Target, bacterial succinate dehydrogenase: MTSRARRKNVVPLRIAGRQIERGRTYDLHLDYSQSYTGISISVPVRVVAAEKPGPVVFLCATVHGDELNGIGIIRRVLFDRPLKLQRGTVIAVPVVNVLGLESHTRYLPDRRDLNRCFPGSPKGSLSSRLAHLIFDEVVRHCDYALDFHTAAVRRTNYPNIRADLDHPVARRMAHAFGCELIVHSKGAEGSLRREAVERGIPAIVLEAGEVWKIEPGVVEIGARGAVNVLKHLGMLTGRIEKPRHQLEVRKSVWVRAERGGILKFHALPGDLVRAGQCLATNVTIFGEVQNQLEAPADGIVLGMTTMPAVKPGEPVFHIALTTQSHARMKRRISGRSQARLHRKVQAELATSITLSSRS

Starting minibinder, 87 residues: SLEYTENFKGKDPDDPELKKYLKEFEKEFKKFKKEYEKAYKKYSDYEDAEEEFSELAKKFFEKLEKLRDKYGVKNSSVTVYDIYEDD

Modelled complex:
């Protein structure tokens, strides 16, 4: 049997009505015109097809319109320099939620969360139709997917991968990406990641940084991670560059404020914390200490609020619980050259949180 | 699932008022946990669920403050946290 005989039963890849030929790059648009009088809306897509056949990988960002780091990541991977793809195809959608981006919001104008609407329907709500357009035109043709997110409004995330770690392929992709923290989750029903995995398309999500910014450190981690996954899949040459030690997280906690007040933060995204460690001091407007927020267990700050003014019960710190002691974890992650990028990112995220100790 | 830790800095663990407080606290926390879990299952809209969670937590911590006043429990801290474990 020849290579032509093996390709005999393969349906040609078609994206946005275009048949994709080997060795070409396409800039295309998916038509998303939903009864607008005089207005045409479309979703920009880049397709990079290598000369040799191989895996089809989907890269997307801005499923939530205010989560912009993924735009910078995809630009770094595919637009700033030619991607020298050895085999297969990369399909990139830097902005899935084009209307959300226009209005700088998480949601579409129908006030729905697009990441609860996959795989969508051609005859449903505005969000459901956009979800269908993306899933039907792109995702279902792909072998793997990477989706780039940030924390929600008034929060930030230390770079972490969300993946179904009971799925062997997704788990290997998550590790290859090269974040220090890998968080197990099957994903919400209707999310792009969960619906893709359930249909035999392994997918992972990067969660890193905050809304309304393109953060250089997050872009660097995300771009390196995307390239690492492509190398892992045999689509690029070279070594995967990742931390020596990565932590799989299956349990996490949200620590909530007991009282309304103004928080003085003592912990940052990515910090190792011990059980009982003070994470924040709650202070009245007149400067009186009311109480402290403490870590309930040893762990790592996965994310946190950037809003120091809190009401009773508001979530403040998201802590990844570790199975290893604080001392053991400290030894594993300190002093590594591969950890320098993660420390750079931690410092950048801190600018949204850490008040000057002098102020 | 919703859990808690509580720190009674410098308090005598054998204090009868502290023991009475802890008993009532546990009862109120059990109610809060039940309502929290019910609300968590009720919503498909992420923001509506978070708003109800915040309101439930507010009511619980207001009740906690009254219990502390009732039993003279001062200078304590409570950390309430959601444990997330996805199978």
């Amino acid at each position: 049997m020849t290579s032509r005989a093996r390709r005999k039963n393969v349906v040609p890849l078609r994206i946005a009505g275009r048949q994709i030929e080997r060795g070409r790059t396409y800039d295309l648009h998916l038509d998303y015109s939903q009864s607008y009088t005089g207005i045409s809306i479309s979703v920009p897509v880049r397709v990079v097809a290598a000369e040799k056949p191989g895996p089809v990988v989907f890269l997307c960002a801005t499923v939530h319109g205010d989560e912009l780091n993924g735009i910078g990541i995809i630009r770094r991977v595919l637009f700033d320099r030619p991607l020298k793809l050895q085999r297969g195809t990369v399909i990139a959608v830097p902005v899935v939620n084009v209307l959300g981006l226009e209005s700088h919001t998480r949601y579409l104008p129908d006030r729905r969360d697009l990441n609860r609407c996959f795989p969508g329907s051609p005859k449903g709500s505005l969000s459901s139709r956009l979800a269908h357009l993306i899933f039907d035109e792109v995702v279902r043709h792909c072998d793997y997917a990477l989706d780039f997110h940030t924390a929600a409004v008034r929060r930030t995330n230390y770079p972490n991968i969300r993946a179904d770690l009971d799925h062997p392929v997704a788990r290997r992709m998550a590790h290859a990406f090269g974040c220090e923290l890998i968080v197990h989750s099957k994903g919400a029903e209707g999310s792009l990641r969960r619906e893709a995995v359930e249909r035999g398309i392994p997918a992972i999500v990067l969660e890193a940084g905050e809304v309304w910014k393109i953060e250089p450190g997050v872009v660097e981690i995300g771009a390196r991670g995307a390239v690492n996954v492509l190398k892992h899949l045999g689509m690029l040459t070279g070594r995967i560059e990742k931390p020596r030690h990565q932590l799989e997280v299956r349990k996490s906690v949200w620590v909530r404020a007991e009282r309304g007040g103004i928080l003085k933060f003592h912990a940052l995204p990515g910090d190792l914390v011990r059980a009982g460690q003070c994470l924040a001091t709650n202070v009245t407007i007149f400067g009186e200490v009311q109480n402290q927020l403490e870590a309930p267990a040893d762990g790592i700050v996965l994310g946190m609020t950037t809003m120091p003014a809190v009401k009773p019960g508001e979530p403040v710190f998201h802590i990844a619980l570790t199975t290893q002691s604080h001392a053991r974890m400290k030894r594993r992650i300190s002093g590594r050259s591969q950890a320098r990028l993660h420390r750079k990112v931690q410092a950048e995220l801190a600018t949204s949180i850490t008040l000057s100790s002098r102020s | 699932s919703l859990e808690y830790t509580e720190n009674f800095k410098g308090k005598d663990p054998d204090d009868p008022e502290l023991k009475k407080y802890l008993k009532e606290f546990e009862k109120e926390f059990k109610k809060f946990k039940k309502e929290y879990e019910k609300a968590y299952k009720k919503y498909s809209d992420y923001e509506d669920a978070e708003e109800e969670f915040s309101e439930l937590a507010k009511k619980f911590f207001e009740k906690l403050e009254k219990l502390r006043d009732k039993y003279g429990v001062k200078n304590s801290s409570v950390t309430v946290y959601d444990i997330y474990e996805d199978d």

The site centers on the target strand from Lys251 to Arg256. The binder's second strand pairs with it through backbone hydrogen bonds, while its second helix meets target Arg256, Glu258, Arg259, Pro312 and Pro315. Below, residues numbered up to 87 are the binder's, and higher numbers are the target's. All structures and binding outcomes are computed predictions, and none comes from an experiment.

## Trial 1: Glu50Gln + Tyr81Met

In the starting design, the first baseline, helix residue Glu50 forms a salt bridge with target Arg256 and contacts Pro315. Strand residue Tyr81 covers Val253, Val255 and Pro296. With Glu50Gln + Tyr81Met, predicted affinity is essentially unchanged, and neither mutation is kept. Gln50 lies against Arg155 and Pro315, and Met81 retains Val253 and Pro296. New contacts elsewhere, including an Asp48 salt bridge to target Arg116, may offset the bonds lost at Arg256.

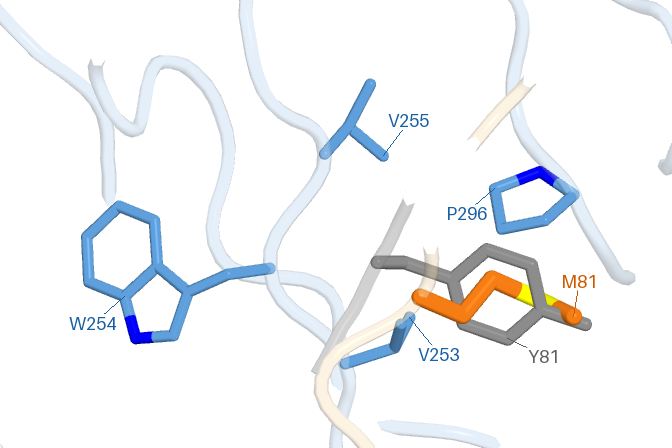
Tyr81Met beside target Val253, Trp254, Val255 and Pro296, with the old side chain gray, the new one orange and target residues blue. The close-ups each come from a single predicted structure, whose polar contacts are dashed; the discussion ignores those that don't recur across predictions.

## Trial 2: Phe61Glu + Val73Ala

Phe61, on the second helix, rests against target Glu258, while loop residue Val73 has no steady target contact. The double mutation is disfavored by the calculation and dropped. The variant cannot be placed reliably on the target. A carboxylate beside Glu258 could be repelled, although Val73Ala may also contribute.

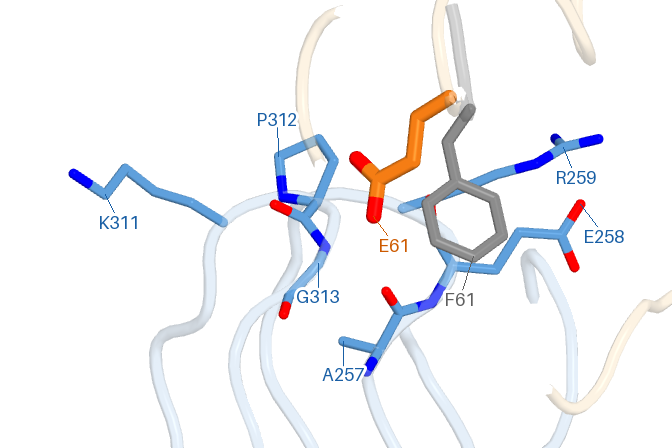
Phe61Glu overlaid on the baseline pose, near target Glu258, Arg259 and Pro312.

## Trial 3: Asp86Tyr

Asp86, in the binder's tail, hydrogen-bonds to target Ser185 and the Lys186 backbone. Predicted affinity increases with tyrosine, and this variant becomes the baseline. Tyr86 settles among Val183, His184, Arg250, Lys251 and Ser252, hydrogen-bonding to Ser252 and pairing backbones with Arg250. The ring probably anchors an extended strand pairing. Elsewhere, Asp45, Asp48 and Ser54 engage target Ala188, Arg116 and Arg256, respectively, while Tyr36 loses Arg256 and Tyr84 loses Trp254.

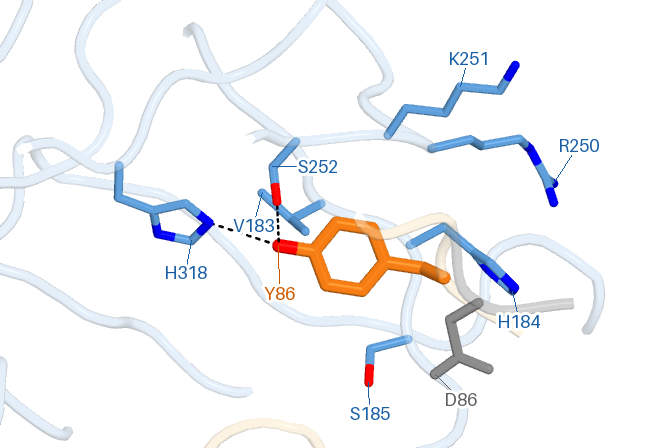
Asp86Tyr among target Val183, His184, Ser185, Arg250, Lys251 and Ser252.

## Trial 4: Tyr84Leu + Glu85Asp

On the binder strand, Tyr84 pairs backbones with target Ser252, and Glu85 touches Lys251. The double mutation comes out ahead in the prediction and joins the baseline. Leu84 keeps the backbone bond and contacts Trp254, while Asp85 forms a salt bridge with Lys251. Asp82 also gains packing against Trp254, and Glu47 a salt bridge to Arg116. The shorter side chains may fit more closely, but neither can be credited alone.

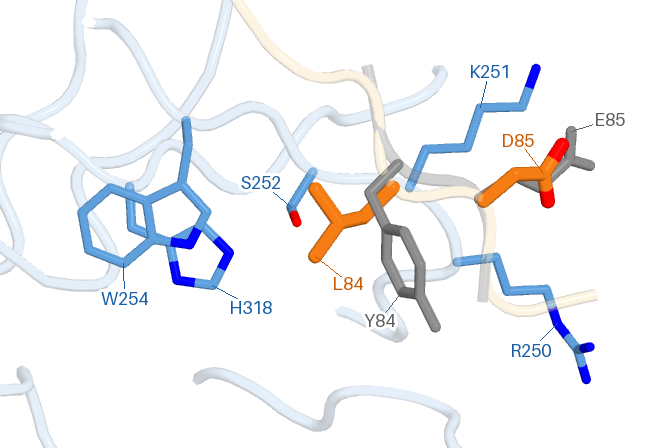
Tyr84Leu + Glu85Asp alongside target Lys251, Ser252 and Trp254.

## Trial 5: Tyr36Phe

This mutation removes the hydroxyl from Tyr36, a first-helix residue with no steady target contact in the baseline. Predicted affinity decreases, so tyrosine stays. Phe36 only grazes target Arg256, and the Glu47–Arg116 and Ser54–Arg256 interactions disappear. The hydroxyl may help position the second helix, though direct contacts do not explain the result.

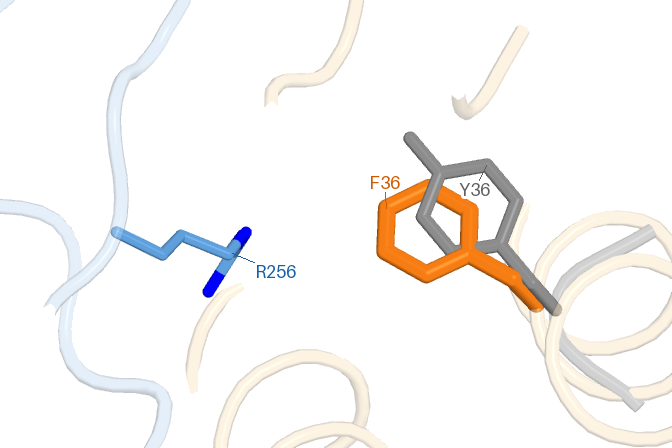
Tyr36Phe with target Arg256.

## Trial 6: Lys58Ser

Lys58, on the second helix, only brushes target Pro312 and Gly313. Serine comes out about level in the prediction and is not adopted. It makes the same marginal contacts, suggesting that lysine's length and charge add little here.

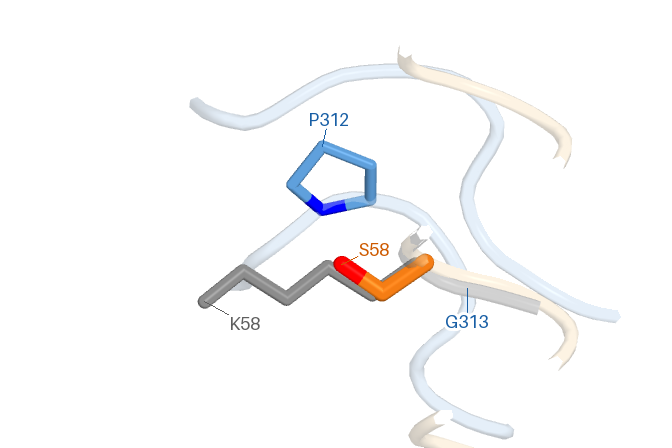
Lys58Ser near target Pro312 and Gly313.

## Trial 7: Glu47Lys

Glu47, early in the second helix, forms a salt bridge with target Arg116. Reversing its charge is strongly disfavored by the calculation, and the baseline stands. Lys47 loses the bridge and sits near target Arg106, so repulsion probably replaces attraction at this basic patch.

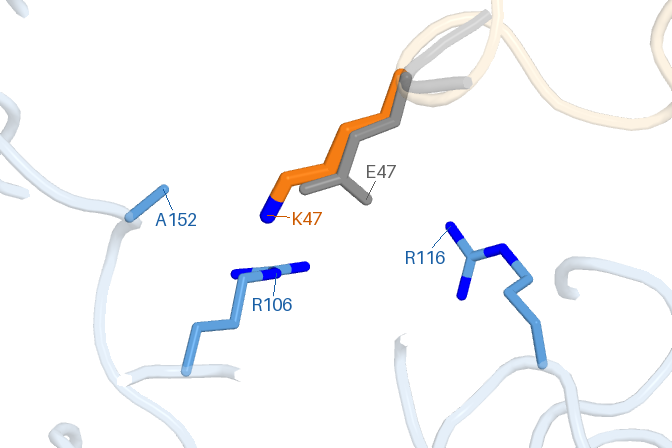
Glu47Lys with target Arg106, Arg116 and Ala152.

## Trial 8: Leu84Met

Leu84 bonds to the backbone of target Ser252 and leans on Trp254. Methionine comes out behind in the prediction and is discarded. The backbone bond survives, but Met84 lies against Ser252 instead of Trp254, and Asp82 also loses its packing with that tryptophan. Branched leucine may support the local fit better than flexible methionine.

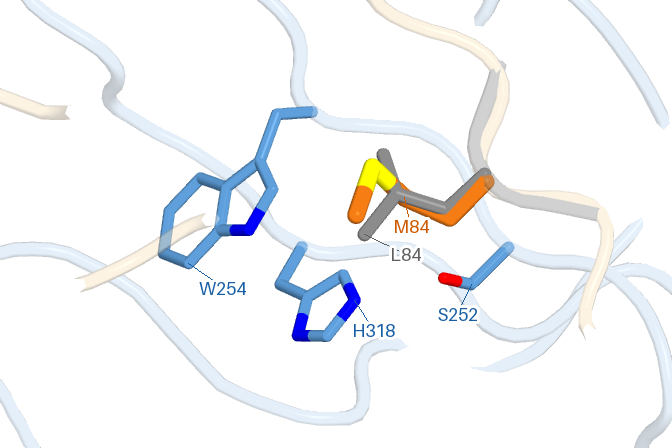
Leu84Met beside target Ser252, Trp254 and His318.

## Trial 9: Asp85Ile

Asp85 lies against target Lys251 and pairs with its charge. Isoleucine leaves predicted affinity about the same, so aspartate remains. Ile85 still touches Lys251, now joined by Ile83, while the Tyr86 backbone bond to His184 and the Asp87 salt bridge to Arg250 are lost. Nonpolar contact may compensate, and a charge at position 85 appears dispensable.

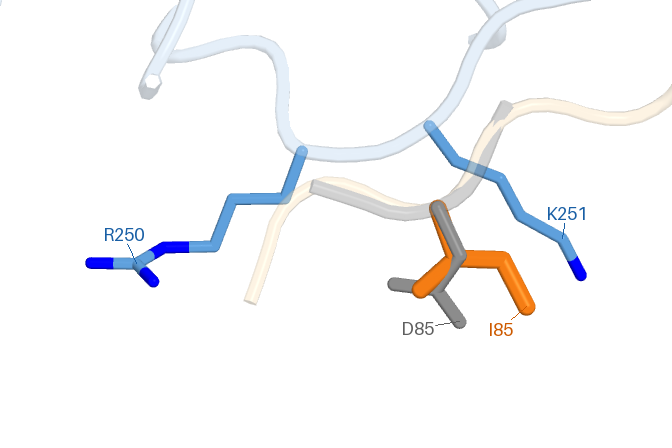
Asp85Ile next to target Arg250 and Lys251.

## Trial 10: Tyr81Arg + Tyr86Ala

Tyr81 covers target Val253, Val255 and Pro296, and Tyr86 sits between Val183–His184 and Arg250–Ser252. Predicted affinity decreases sharply when both are replaced, and the tyrosines are retained. No dependable binding pose emerges. Alanine presumably forfeits the ring's packing, and charged arginine may suit the nonpolar patch poorly, but the effects cannot be separated.

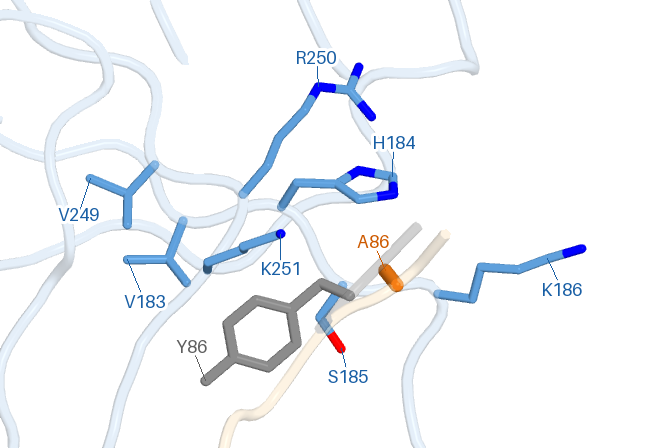
Tyr86Ala with target Val183, His184, Arg250 and Lys251.

## Trial 11: Tyr46Ala

Tyr46, at the start of the second helix, contacts target Trp254 and hydrogen-bonds to Arg256. The alanine variant comes out far behind in the prediction and is dropped. Ala46 makes no steady contact, Asp45 leaves Ala188, and Glu47 and Asp48 lose their bridges to Arg116. New contacts from Glu50 and Phe53 to Arg256 do not compensate. The tyrosine likely both grips the target strand and positions its own acidic neighbors.

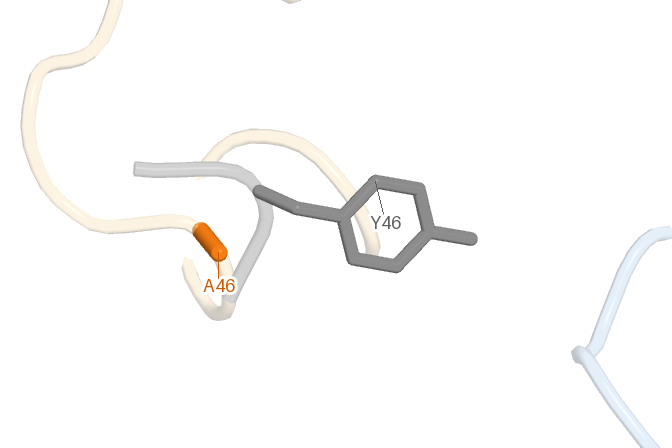
Tyr46Ala, with the baseline binder overlaid on the variant's pose.

## Trial 12: Asp45Trp + Asp87Trp

Loop residue Asp45 forms a salt bridge with target Arg116 and touches Ala188, while terminal Asp87 pairs with Arg250. The double mutation is disfavored by the calculation and is not kept. Trp45 rests on Gly187 and Ala188, and Trp87 makes a backbone hydrogen bond to His184. Both salt bridges vanish, along with that of Glu47 and some Tyr86 contacts. Bulk seems a poor exchange for charge pairing, though either mutation could be responsible.

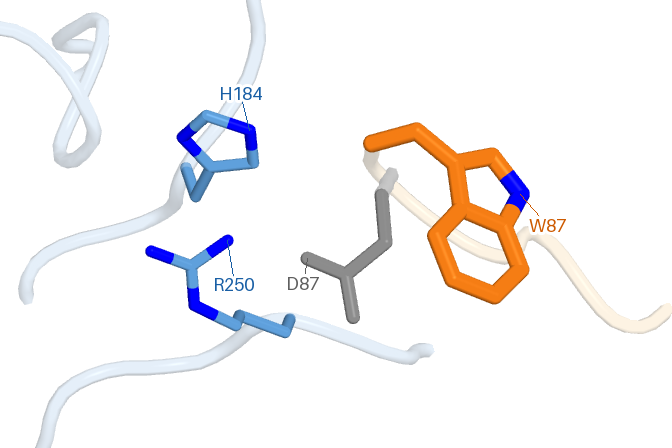
Asp87Trp near target His184 and Arg250.

## Trial 13: Phe61Asn

Phe61 now lies across target Glu258, Pro312 and Gly313. With asparagine, predicted affinity decreases greatly, so phenylalanine stays. The bound arrangement is too uncertain to assign contacts. A small polar side chain probably cannot replace the ring's broad packing surface, which also fits the earlier result involving glutamate.

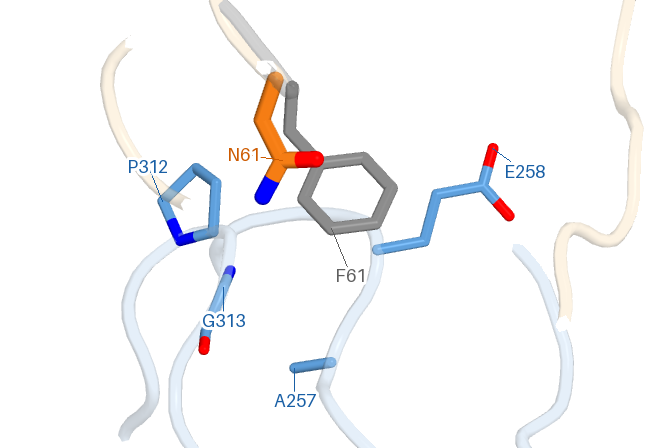
Phe61Asn overlaid on the baseline pose, beside target Ala257, Glu258, Pro312 and Gly313.

## Trial 14: Phe53Leu

Phe53, on the second helix, makes only glancing contact with target Arg256. Leucine is favored by the calculation and enters the baseline. Its contact with Arg256 is just as faint, while Glu50 gains Pro315 and Leu84 loses Trp254. These contacts do not clearly explain the gain, which may reflect a shift in helix packing.

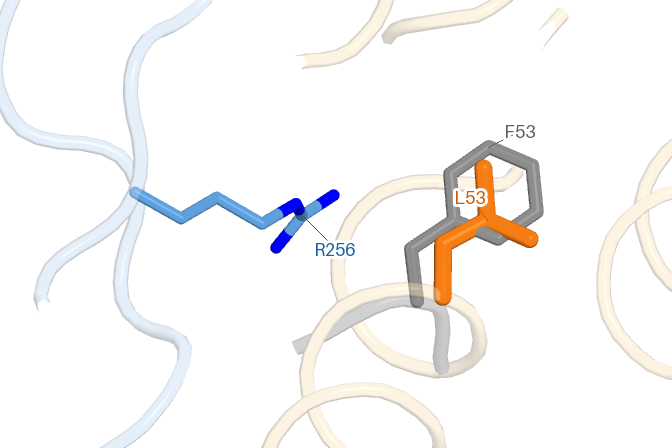
Phe53Leu near target Arg256.

## The final design and the target's preferences

The best design carries Phe53Leu + Tyr84Leu + Glu85Asp + Asp86Tyr and comes out far ahead of the start in the prediction.

Final sequence: SLEYTENFKGKDPDDPELKKYLKEFEKEFKKFKKEYEKAYKKYSDYEDAEEELSELAKKFFEKLEKLRDKYGVKNSSVTVYDILDYD

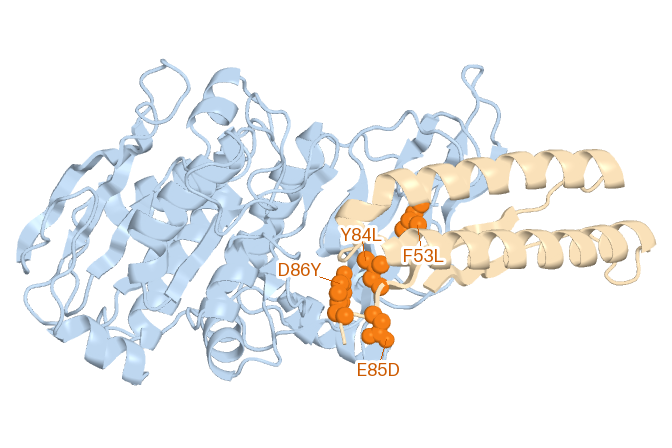
The final complex, with the target pale blue, the binder pale orange and side chains that differ from the start as orange spheres.

The predictions favor a binder that pairs its backbone along target Arg250 to Arg256 and adds aromatic anchors: Tyr46 at Trp254 and Arg256, Phe61 across Glu258, Pro312 and Gly313, and Tyr86 between Val183 and Ser252. They also favor acidic residues facing target Arg116, most clearly Glu47, accompanied by Asp45 and Asp48. Leucine is preferred to phenylalanine at binder position 53 and to methionine at 84, and tyrosine to phenylalanine at 36.

Positions 58 and 85 tolerate the substitutions tried, as do 50 and 81 with Glu50Gln + Tyr81Met. The predictions argue most strongly against a positive charge at position 47 and against small side chains in place of the rings at 46 and 61, and probably 86.